# Shaping a nanobody against a bacterial four-helix bundle

A phenylalanine on one helix is the landmark of this site, an aromatic ring among arginines, isoleucines and glutamines. The target is a bacterial four-helix bundle protein, and the binder is a nanobody.

Target sequence: MPPYDITERTFEFAVQIVDLCVRRGERPGAPRRISDQLLKAGTSIGANVEEGQAGQSRADFISKNAIALKEARETAYWLRLLKRTLLVGSSEVETLLAEAEELKRILGAIVCRAKENA

Starting nanobody: QVQLQESGGGLVQAGGSLRLSCAASERTDIIQSMGWFRQGPGKEREFAAAIRWRDGSTYYADSVKGRFTISRDNDKNTVYLQMNSLKPDDTAVYYCAANIWAGSDGRMREEYVDYWGQGTQVTVSS

Folding the sequences together gives this model.
Amino acid sequence: MPPYDITERTFEFAVQIVDLCVRRGERPGAPRRISDQLLKAGTSIGANVEEGQAGQSRADFISKNAIALKEARETAYWLRLLKRTLLVGSSEVETLLAEAEELKRILGAIVCRAKENA
Amino acid sequence: QVQLQESGGGLVQAGGSLRLSCAASERTDIIQSMGWFRQGPGKEREFAAAIRWRDGSTYYADSVKGRFTISRDNDKNTVYLQMNSLKPDDTAVYYCAANIWAGSDGRMREEYVDYWGQGTQVTVSS
């Protein structure tokens, strides 16, 4: 069951992204290049969420979580691309894509609600 | 769209105890803290207690410290307020509250509360 805390949840997601990218990055060319992009975007989600938690203002919190949302959208794009092109069967990619889509929804709700009460 | 539902209010004699519950309808993964405010007759609404979702840290107003305990159910989106050694001054409407950003000082600030319950009446008779 995913953690209820968004900071813990995005950290666990980053761990899974690292595990995937290490295994899939061994093959040169498109697999490695896609894995590099996925690694950058997928680990940046949690990094920005952590920075938002440490923020000094509601505006800073909103800004950092908006960046995290952008990274979650990019992560989902790379996972969809892997799903369509790297037909090496892996329920892991499907699971990570489902989680990335959920993180987009959660981060979107955070940003939207935080802006409404700013 | 988080909705907060309080329960457990009622009439109790001084020295008695009550336990309030507040259940969130869905998604607590966007919430940093949940807690309780109270508004006594003719008084402004004041902070009573809060619990931070990430690490379970608790925060209390001086007027309730040592008598009230806030806790949460890890398997559900529910917080509890155990109120012991109740005094007539504790008579109030108790509101469940939740925020998306808690700020740096740990207690919930009323102007930053993102979600409110409807409130539950607690009456302490002398």
């Amino acid at each position: 069951m995913p953690p209820y805390d968004i900071t813990e949840r995005t950290f666990e997601f980053a761990v899974q992204i690292v595990d995937l990218c290490v295994r899939r990055g061994e093959r040169p060319g498109a697999p490695r290049r896609i894995s590099d992009q996925l690694l950058k975007a997928g680990t940046s989600i949690g990094a920005n969420v952590e920075e938002g938690q440490a923020g000094q203002s509601r505006a800073d919190f909103i800004s950092k979580n908006a960046i995290a949302l952008k990274e979650a959208r990019e992560t989902a794009y790379w996972l969809r691309l892997l799903k369509r092109t790297l037909l090496v069967g892996s329920s892991e990619v499907e699971t990570l894509l489902a989680e990335a889509e959920e993180l987009k929804r959660i981060l979107g709700a955070i940003v939207c609600r935080a802006k409404e009460n700013a | 769209q988080v909705q907060l539902q309080e329960s457990g209010g009622g009439l109790v004699q001084a020295g008695g105890s009550l336990r309030l519950s507040c259940a969130a309808s869905e998604r607590t993964d966007i919430i940093q803290s949940m807690g309780w405010f109270r508004q006594g007759p003719g008084k402004e609404r004041e902070f009573a207690a809060a619990i931070r979702w990430r690490d379970g840290s608790t925060y209390y107003a001086d007027s309730v410290k040592g008598r009230f305990t806030i806790s949460r159910d890890n398997d559900k989106n529910t917080v509890y307020l155990q109120m012991n050694s109740l005094k007539p001054d504790d008579t109030a409407v108790y509101y469940c509250a939740a925020n998306i950003w808690a700020g740096s000082d740990g207690r919930m600030r009323e102007e930053y509360v993102d979600y409110w319950g409807q409130g539950t009446q607690v009456t302490v008779s002398s």

All structures and effects on binding described here come from computation, with no experiment behind them. Numbering is sequential along each chain. Substituted residues are always the nanobody's, and the partners they contact are the target's. Each variant is built on and compared with the reference, the best design so far.

## 1. R27→Y/Q32→D/D114→T/Y115→F

In CDR1, R27 lies near the like-charged target R105, and Q32 hydrogen-bonds to Q53. In CDR3, D114 forms a salt bridge with R58 and hydrogen bonds with R113 and N117, while Y115 rests on R113. The variant is expected to reduce affinity sharply. No reliable pose emerges. Threonine cannot keep the salt bridge, which may outweigh any relief of repulsion.

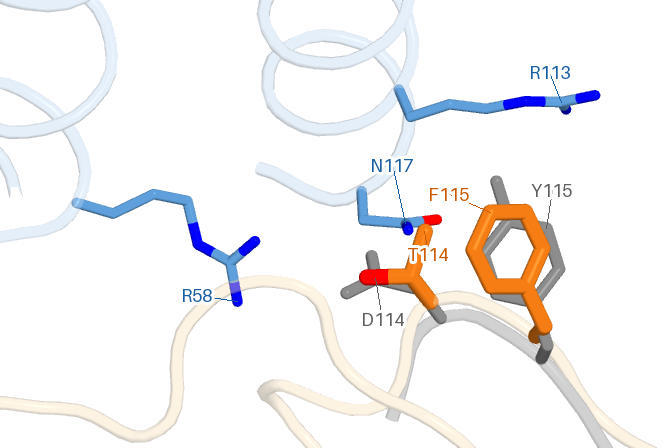
D114→T and Y115→F beside R58, R113 and N117, with old side chains gray, new ones orange and target residues blue. In every panel, a dashed line is a polar contact in that particular model; a bond that most other predictions lack is treated as absent in the text.

## 2. W53→F/I100→D/W101→I/V113→H

W53 in CDR2 grazes target Y4. In CDR3, I100 and W101 both lie against F61, with W101 also covering Q56 through R58, and V113 makes a backbone hydrogen bond to N117. Affinity is expected to fall steeply. The binding mode becomes uncertain, plausibly because aspartate is costly to bury against an aromatic ring.

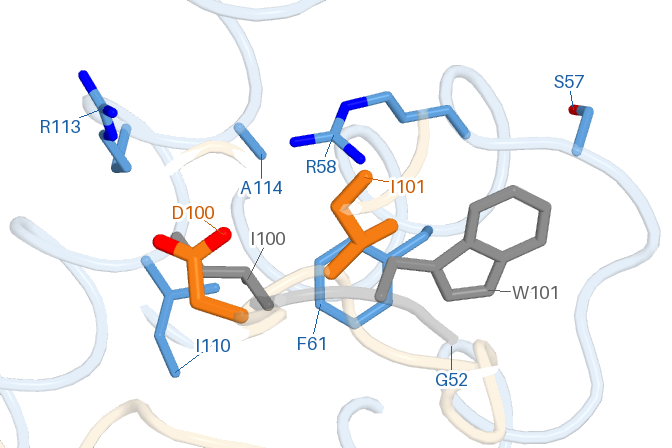
W101→I and I100→D, overlaid on the reference pose, near target R58, F61 and I110.

## 3. Q32→M/R54→Y/W101→V/G103→L

Q32 contacts Q53, and R54 in CDR2 touches D5 and T7 while pairing with E50. W101 covers F61, and G103 has no steady partner. A large reduction in affinity is expected. The complex cannot be modelled with confidence; losing both a salt bridge and a broad ring may be too much.

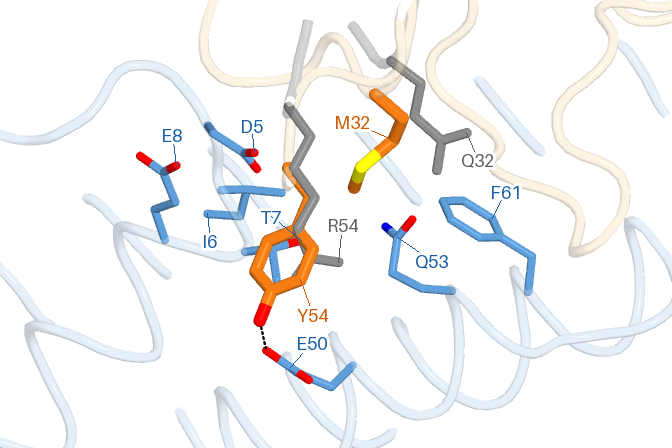
R54→Y and Q32→M near target D5, T7, E50 and Q53.

## 4. R54→Y/W101→H

R54 holds the salt bridge to E50, and W101 spans Q56 through R58 and F61. This pair is expected to reduce affinity. The pose shifts, and the tyrosine only brushes E50. H101 hydrogen-bonds to the backbone of target G52 and G55, and I100 gains contacts, but Q32 loses its bond to Q53. Since histidine finds partners, the missing charge pair is the likelier cost.

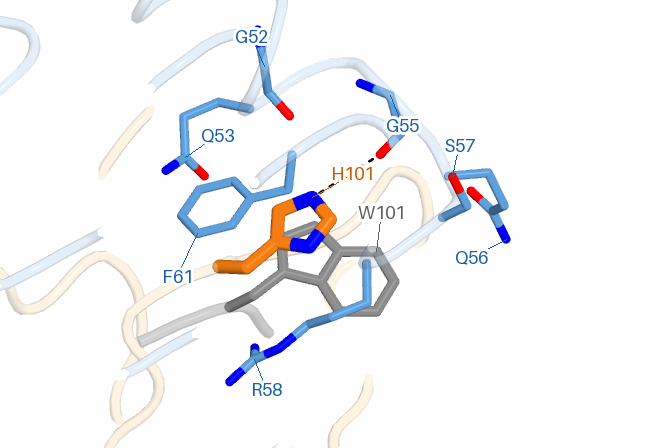
W101→H near target G52, Q53, G55 and F61.

## 5. R27→A/T28→S/R54→G/D114→L

R27 sits near target R105 and T28 skims Y4, while R54 and D114 pair with E50 and R58. The expected loss of affinity is severe. No convincing pose remains, probably because both salt bridges disappear together.

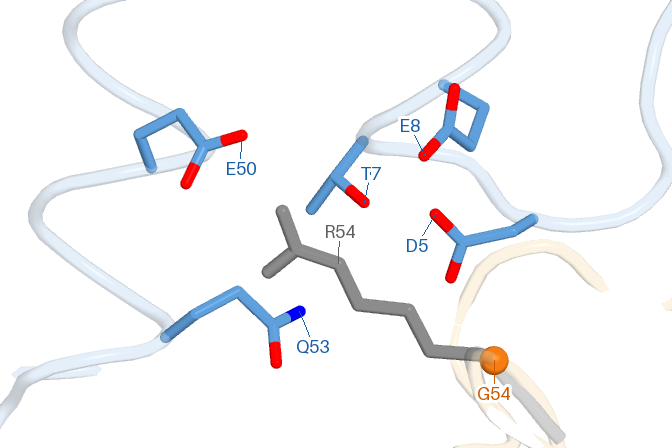
R54→G, overlaid on the reference pose, near target D5, T7 and E50.

## 6. D29→F/Q32→M

D29 in CDR1 forms a salt bridge with R9 and touches I106, but sits near the acidic target E102. Q32 hydrogen-bonds to Q53. Together the substitutions are expected to enhance affinity, and this variant becomes the reference.

F29 nestles against Y4, D5, R9 and I106, and its backbone hydrogen-bonds to that of I6. M32 lies along D5 and Q53. I100 gains a backbone bond to Q53, although R54 gives up its bond to T7. Broader packing and relief of repulsion seem to repay the lost salt bridge, but the two substitutions cannot be credited separately.

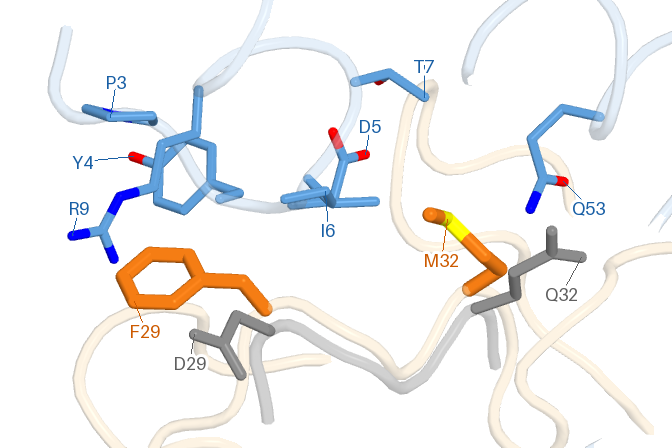
D29→F and Q32→M near target Y4, D5, I6, R9 and Q53.

## 7. F29→W/I30→L/R54→F/Y115→A

F29 lies against the target's N-terminal segment, I30 touches I110, R54 pairs with E50, and Y115 leans on R113. The variant is expected to reduce affinity greatly. Its placement is unresolved. Tryptophan may be too bulky, though lost contacts at 54 and 115 could equally be responsible.

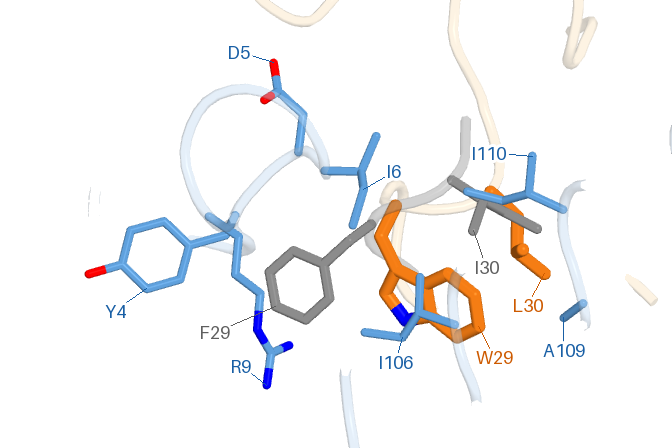
F29→W and I30→L near target Y4, R9, I106 and I110.

## 8. T28→V/I100→H/A102→I/Y115→M

T28 and A102 lightly touch target Y4 and Q53, respectively, and Y115 contacts R113. I100 sits among F61, I110, R113 and A114. Much lower affinity is expected. No dependable pose is found. Histidine may be too polar for this largely hydrophobic patch, and isoleucine may crowd Q53.

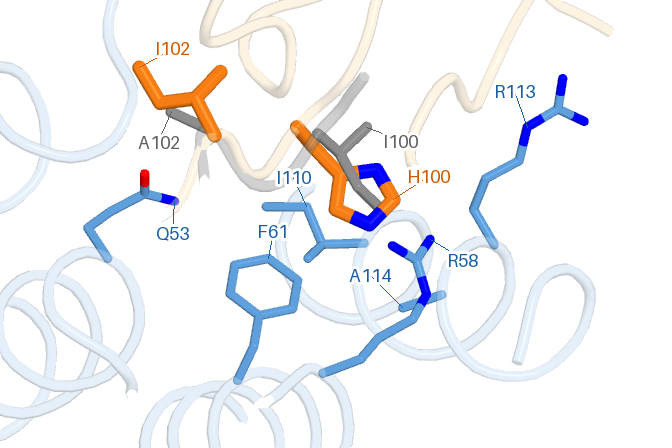
I100→H and A102→I near target Q53, F61, I110 and A114.

## 9. I100→N/Y115→D

I100 occupies the patch beside F61, and both it and Y115 contact R113. These substitutions are expected to reduce affinity drastically. The model settles on no clear arrangement, suggesting that small polar groups cannot replace this packing, even with aspartate offered to an arginine.

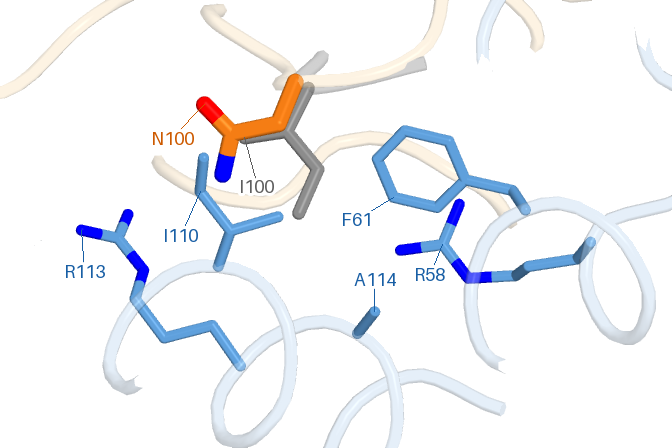
I100→N near target F61, I110, R113 and A114.

## 10. I100→F/W101→Q/G103→N/Y112→N

I100 and W101 share F61, G103 has no stable contact, and Y112 just reaches R58. Enhanced affinity is expected, so all four substitutions carry forward into the new reference.

F100 keeps the isoleucine's partners and probably fills the patch more fully. Q101 stays on F61 while hydrogen-bonding to the backbone of target G52, Q53 and G55, so tryptophan is dispensable here. N112 makes a backbone bond to R58, and N103 remains free. Elsewhere, W53 gains contact with P3, and D114 loses a bond to N117.

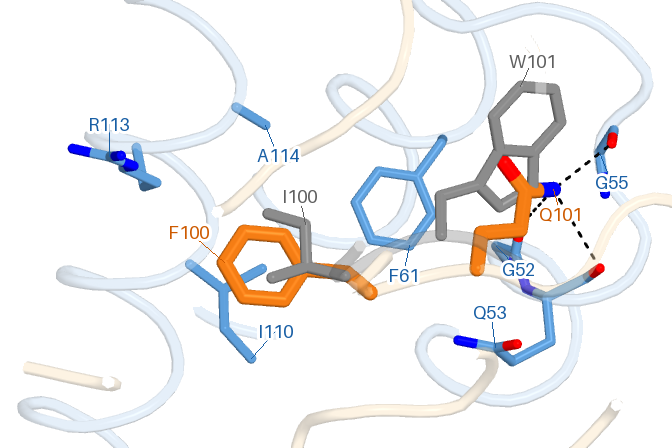
W101→Q and I100→F near target G52, Q53, G55, F61 and I110.

## 11. R27→Y/I30→F/W53→Y/D114→T

R27 touches I106 near R105, I30 contacts I110, W53 rests on P3, and D114 pairs with R58. Affinity is expected to drop heavily. There is no trustworthy pose. The salt bridge is again a suspect, as is crowding by the ring at 30.

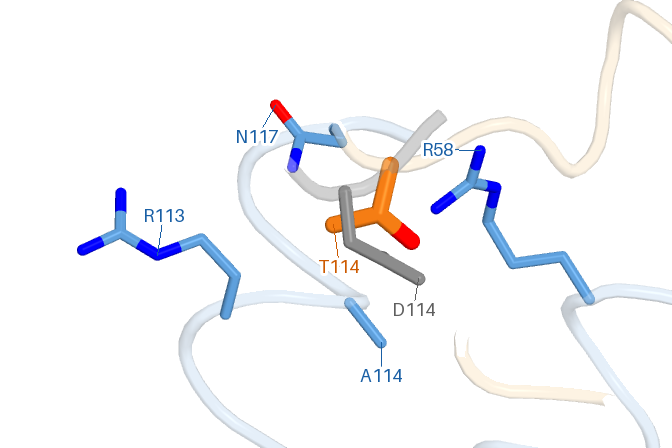
D114→T near target R58, R113 and N117.

## 12. F29→Y/F100→A/E111→L/D114→S

F29 and F100 pack into separate patches, E111 grazes N117, and D114 pairs with R58. The variant is expected to reduce affinity substantially. Its binding mode is undefined. Alanine would leave a gap beside F61, and serine has no charge for R58, so little can be concluded about the tyrosine.

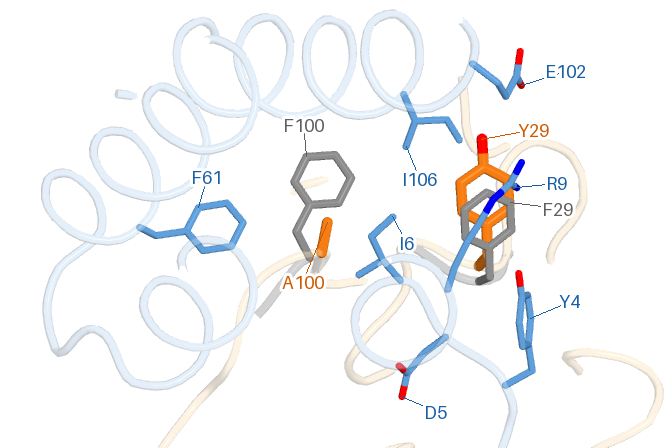
F29→Y and F100→A, overlaid on the reference pose, near target Y4, R9, F61 and I106.

## 13. N99→S/A102→G/D105→E/E110→P

Of these CDR3 residues, only A102 makes even light contact, with target Q53. The combination is expected to enhance affinity and becomes the reference.

G102 makes a backbone hydrogen bond to Q53, and E105 brushes Q56. Q101 gives up its bonds to the G52 and Q53 backbone and gains one to R58. Glycine may let the loop settle closer. S99 and P110 have no steady partners, so contacts do not explain any contribution from them.

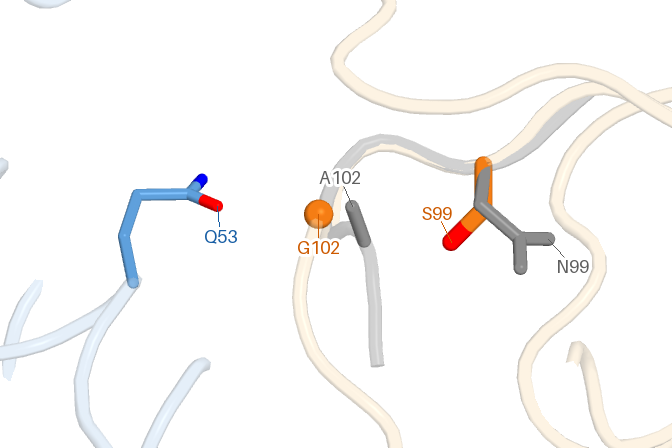
A102→G and N99→S near target Q53.

## 14. R54→Y/F100→I/N103→L/N112→D

R54 touches T7 and pairs with E50, while F100 fills the patch beside F61. N103 skims Q53 and G55, and N112 skims R58. A major reduction in affinity is expected. The tyrosine loses the salt bridge, I100 no longer reaches I110, and L103 and D112 find no steady partners. Isoleucine served in earlier references, which points toward the loss at 54 as part of the cause.

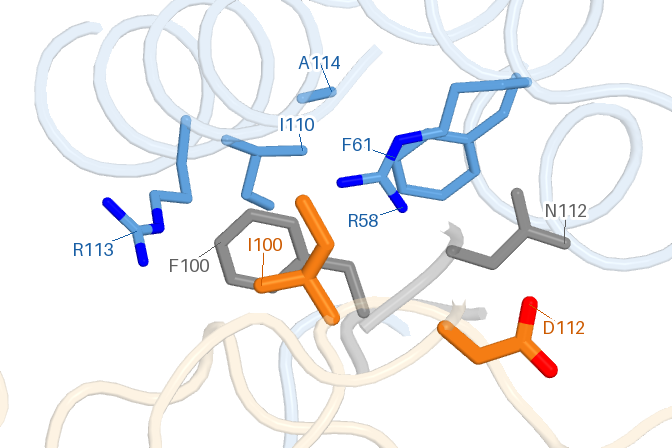
F100→I and N112→D near target R58, F61, I110 and R113.

## 15. F29→H/Q101→I

F29 contacts Y4, D5, I6 and I106, while Q101 hydrogen-bonds to R58 and touches F61. The pair is expected to reduce affinity strongly. H29 keeps the backbone bond to I6 but loses the packing, and I101 retains only F61. Histidine is probably too polar at the first site, and isoleucine has no side-chain hydrogen bond to offer at the second.

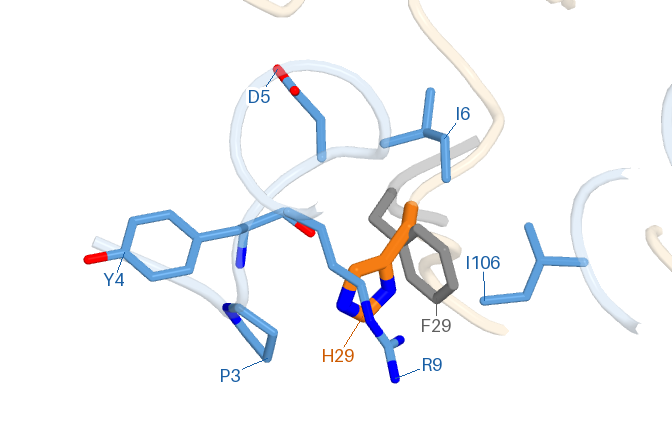
F29→H near target Y4, D5, I6 and I106.

## What this target wants

The best design is variant 13, which includes the substitutions of variants 6 and 10. Its interface is modelled with confidence, and its expected affinity is far above the starting nanobody's.

Final nanobody: QVQLQESGGGLVQAGGSLRLSCAASERTFIIMSMGWFRQGPGKEREFAAAIRWRDGSTYYADSVKGRFTISRDNDKNTVYLQMNSLKPDDTAVYYCAASFQGNSEGRMRPENVDYWGQGTQVTVSS

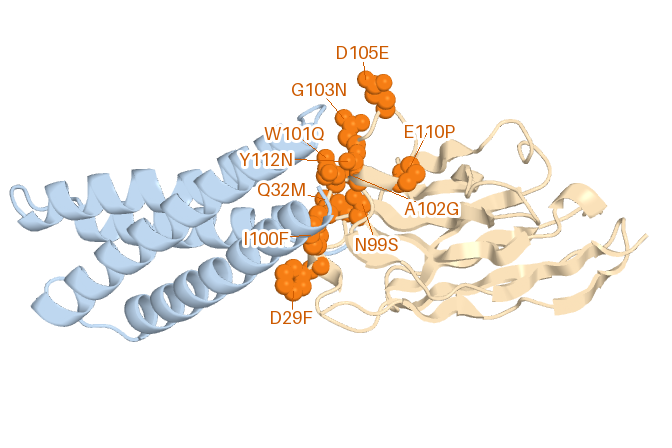
The final complex, with the target pale blue, the nanobody pale orange and side chains that differ from the start as orange spheres.

The predictions favor two phenylalanine anchors on the binder: F29 against the target's N-terminal segment and I106, and F100 among F61, I110, R113 and A114. I30, M32 and Y115 add packing around them. They also favor keeping the salt bridges from binder R54 to target E50 and from binder D114 to target R58. Near target Q53 and R58, the preferred CDR3 has a hydrogen-bonding glutamine at 101 and glycine at 102.

The things to avoid are polar or tiny side chains at 100, small aliphatic ones at 101, other rings at 29, and loss of charge at 54 or 114. Every variant with such a change is predicted to bind less well, but each also carries other substitutions, so these preferences remain inferences.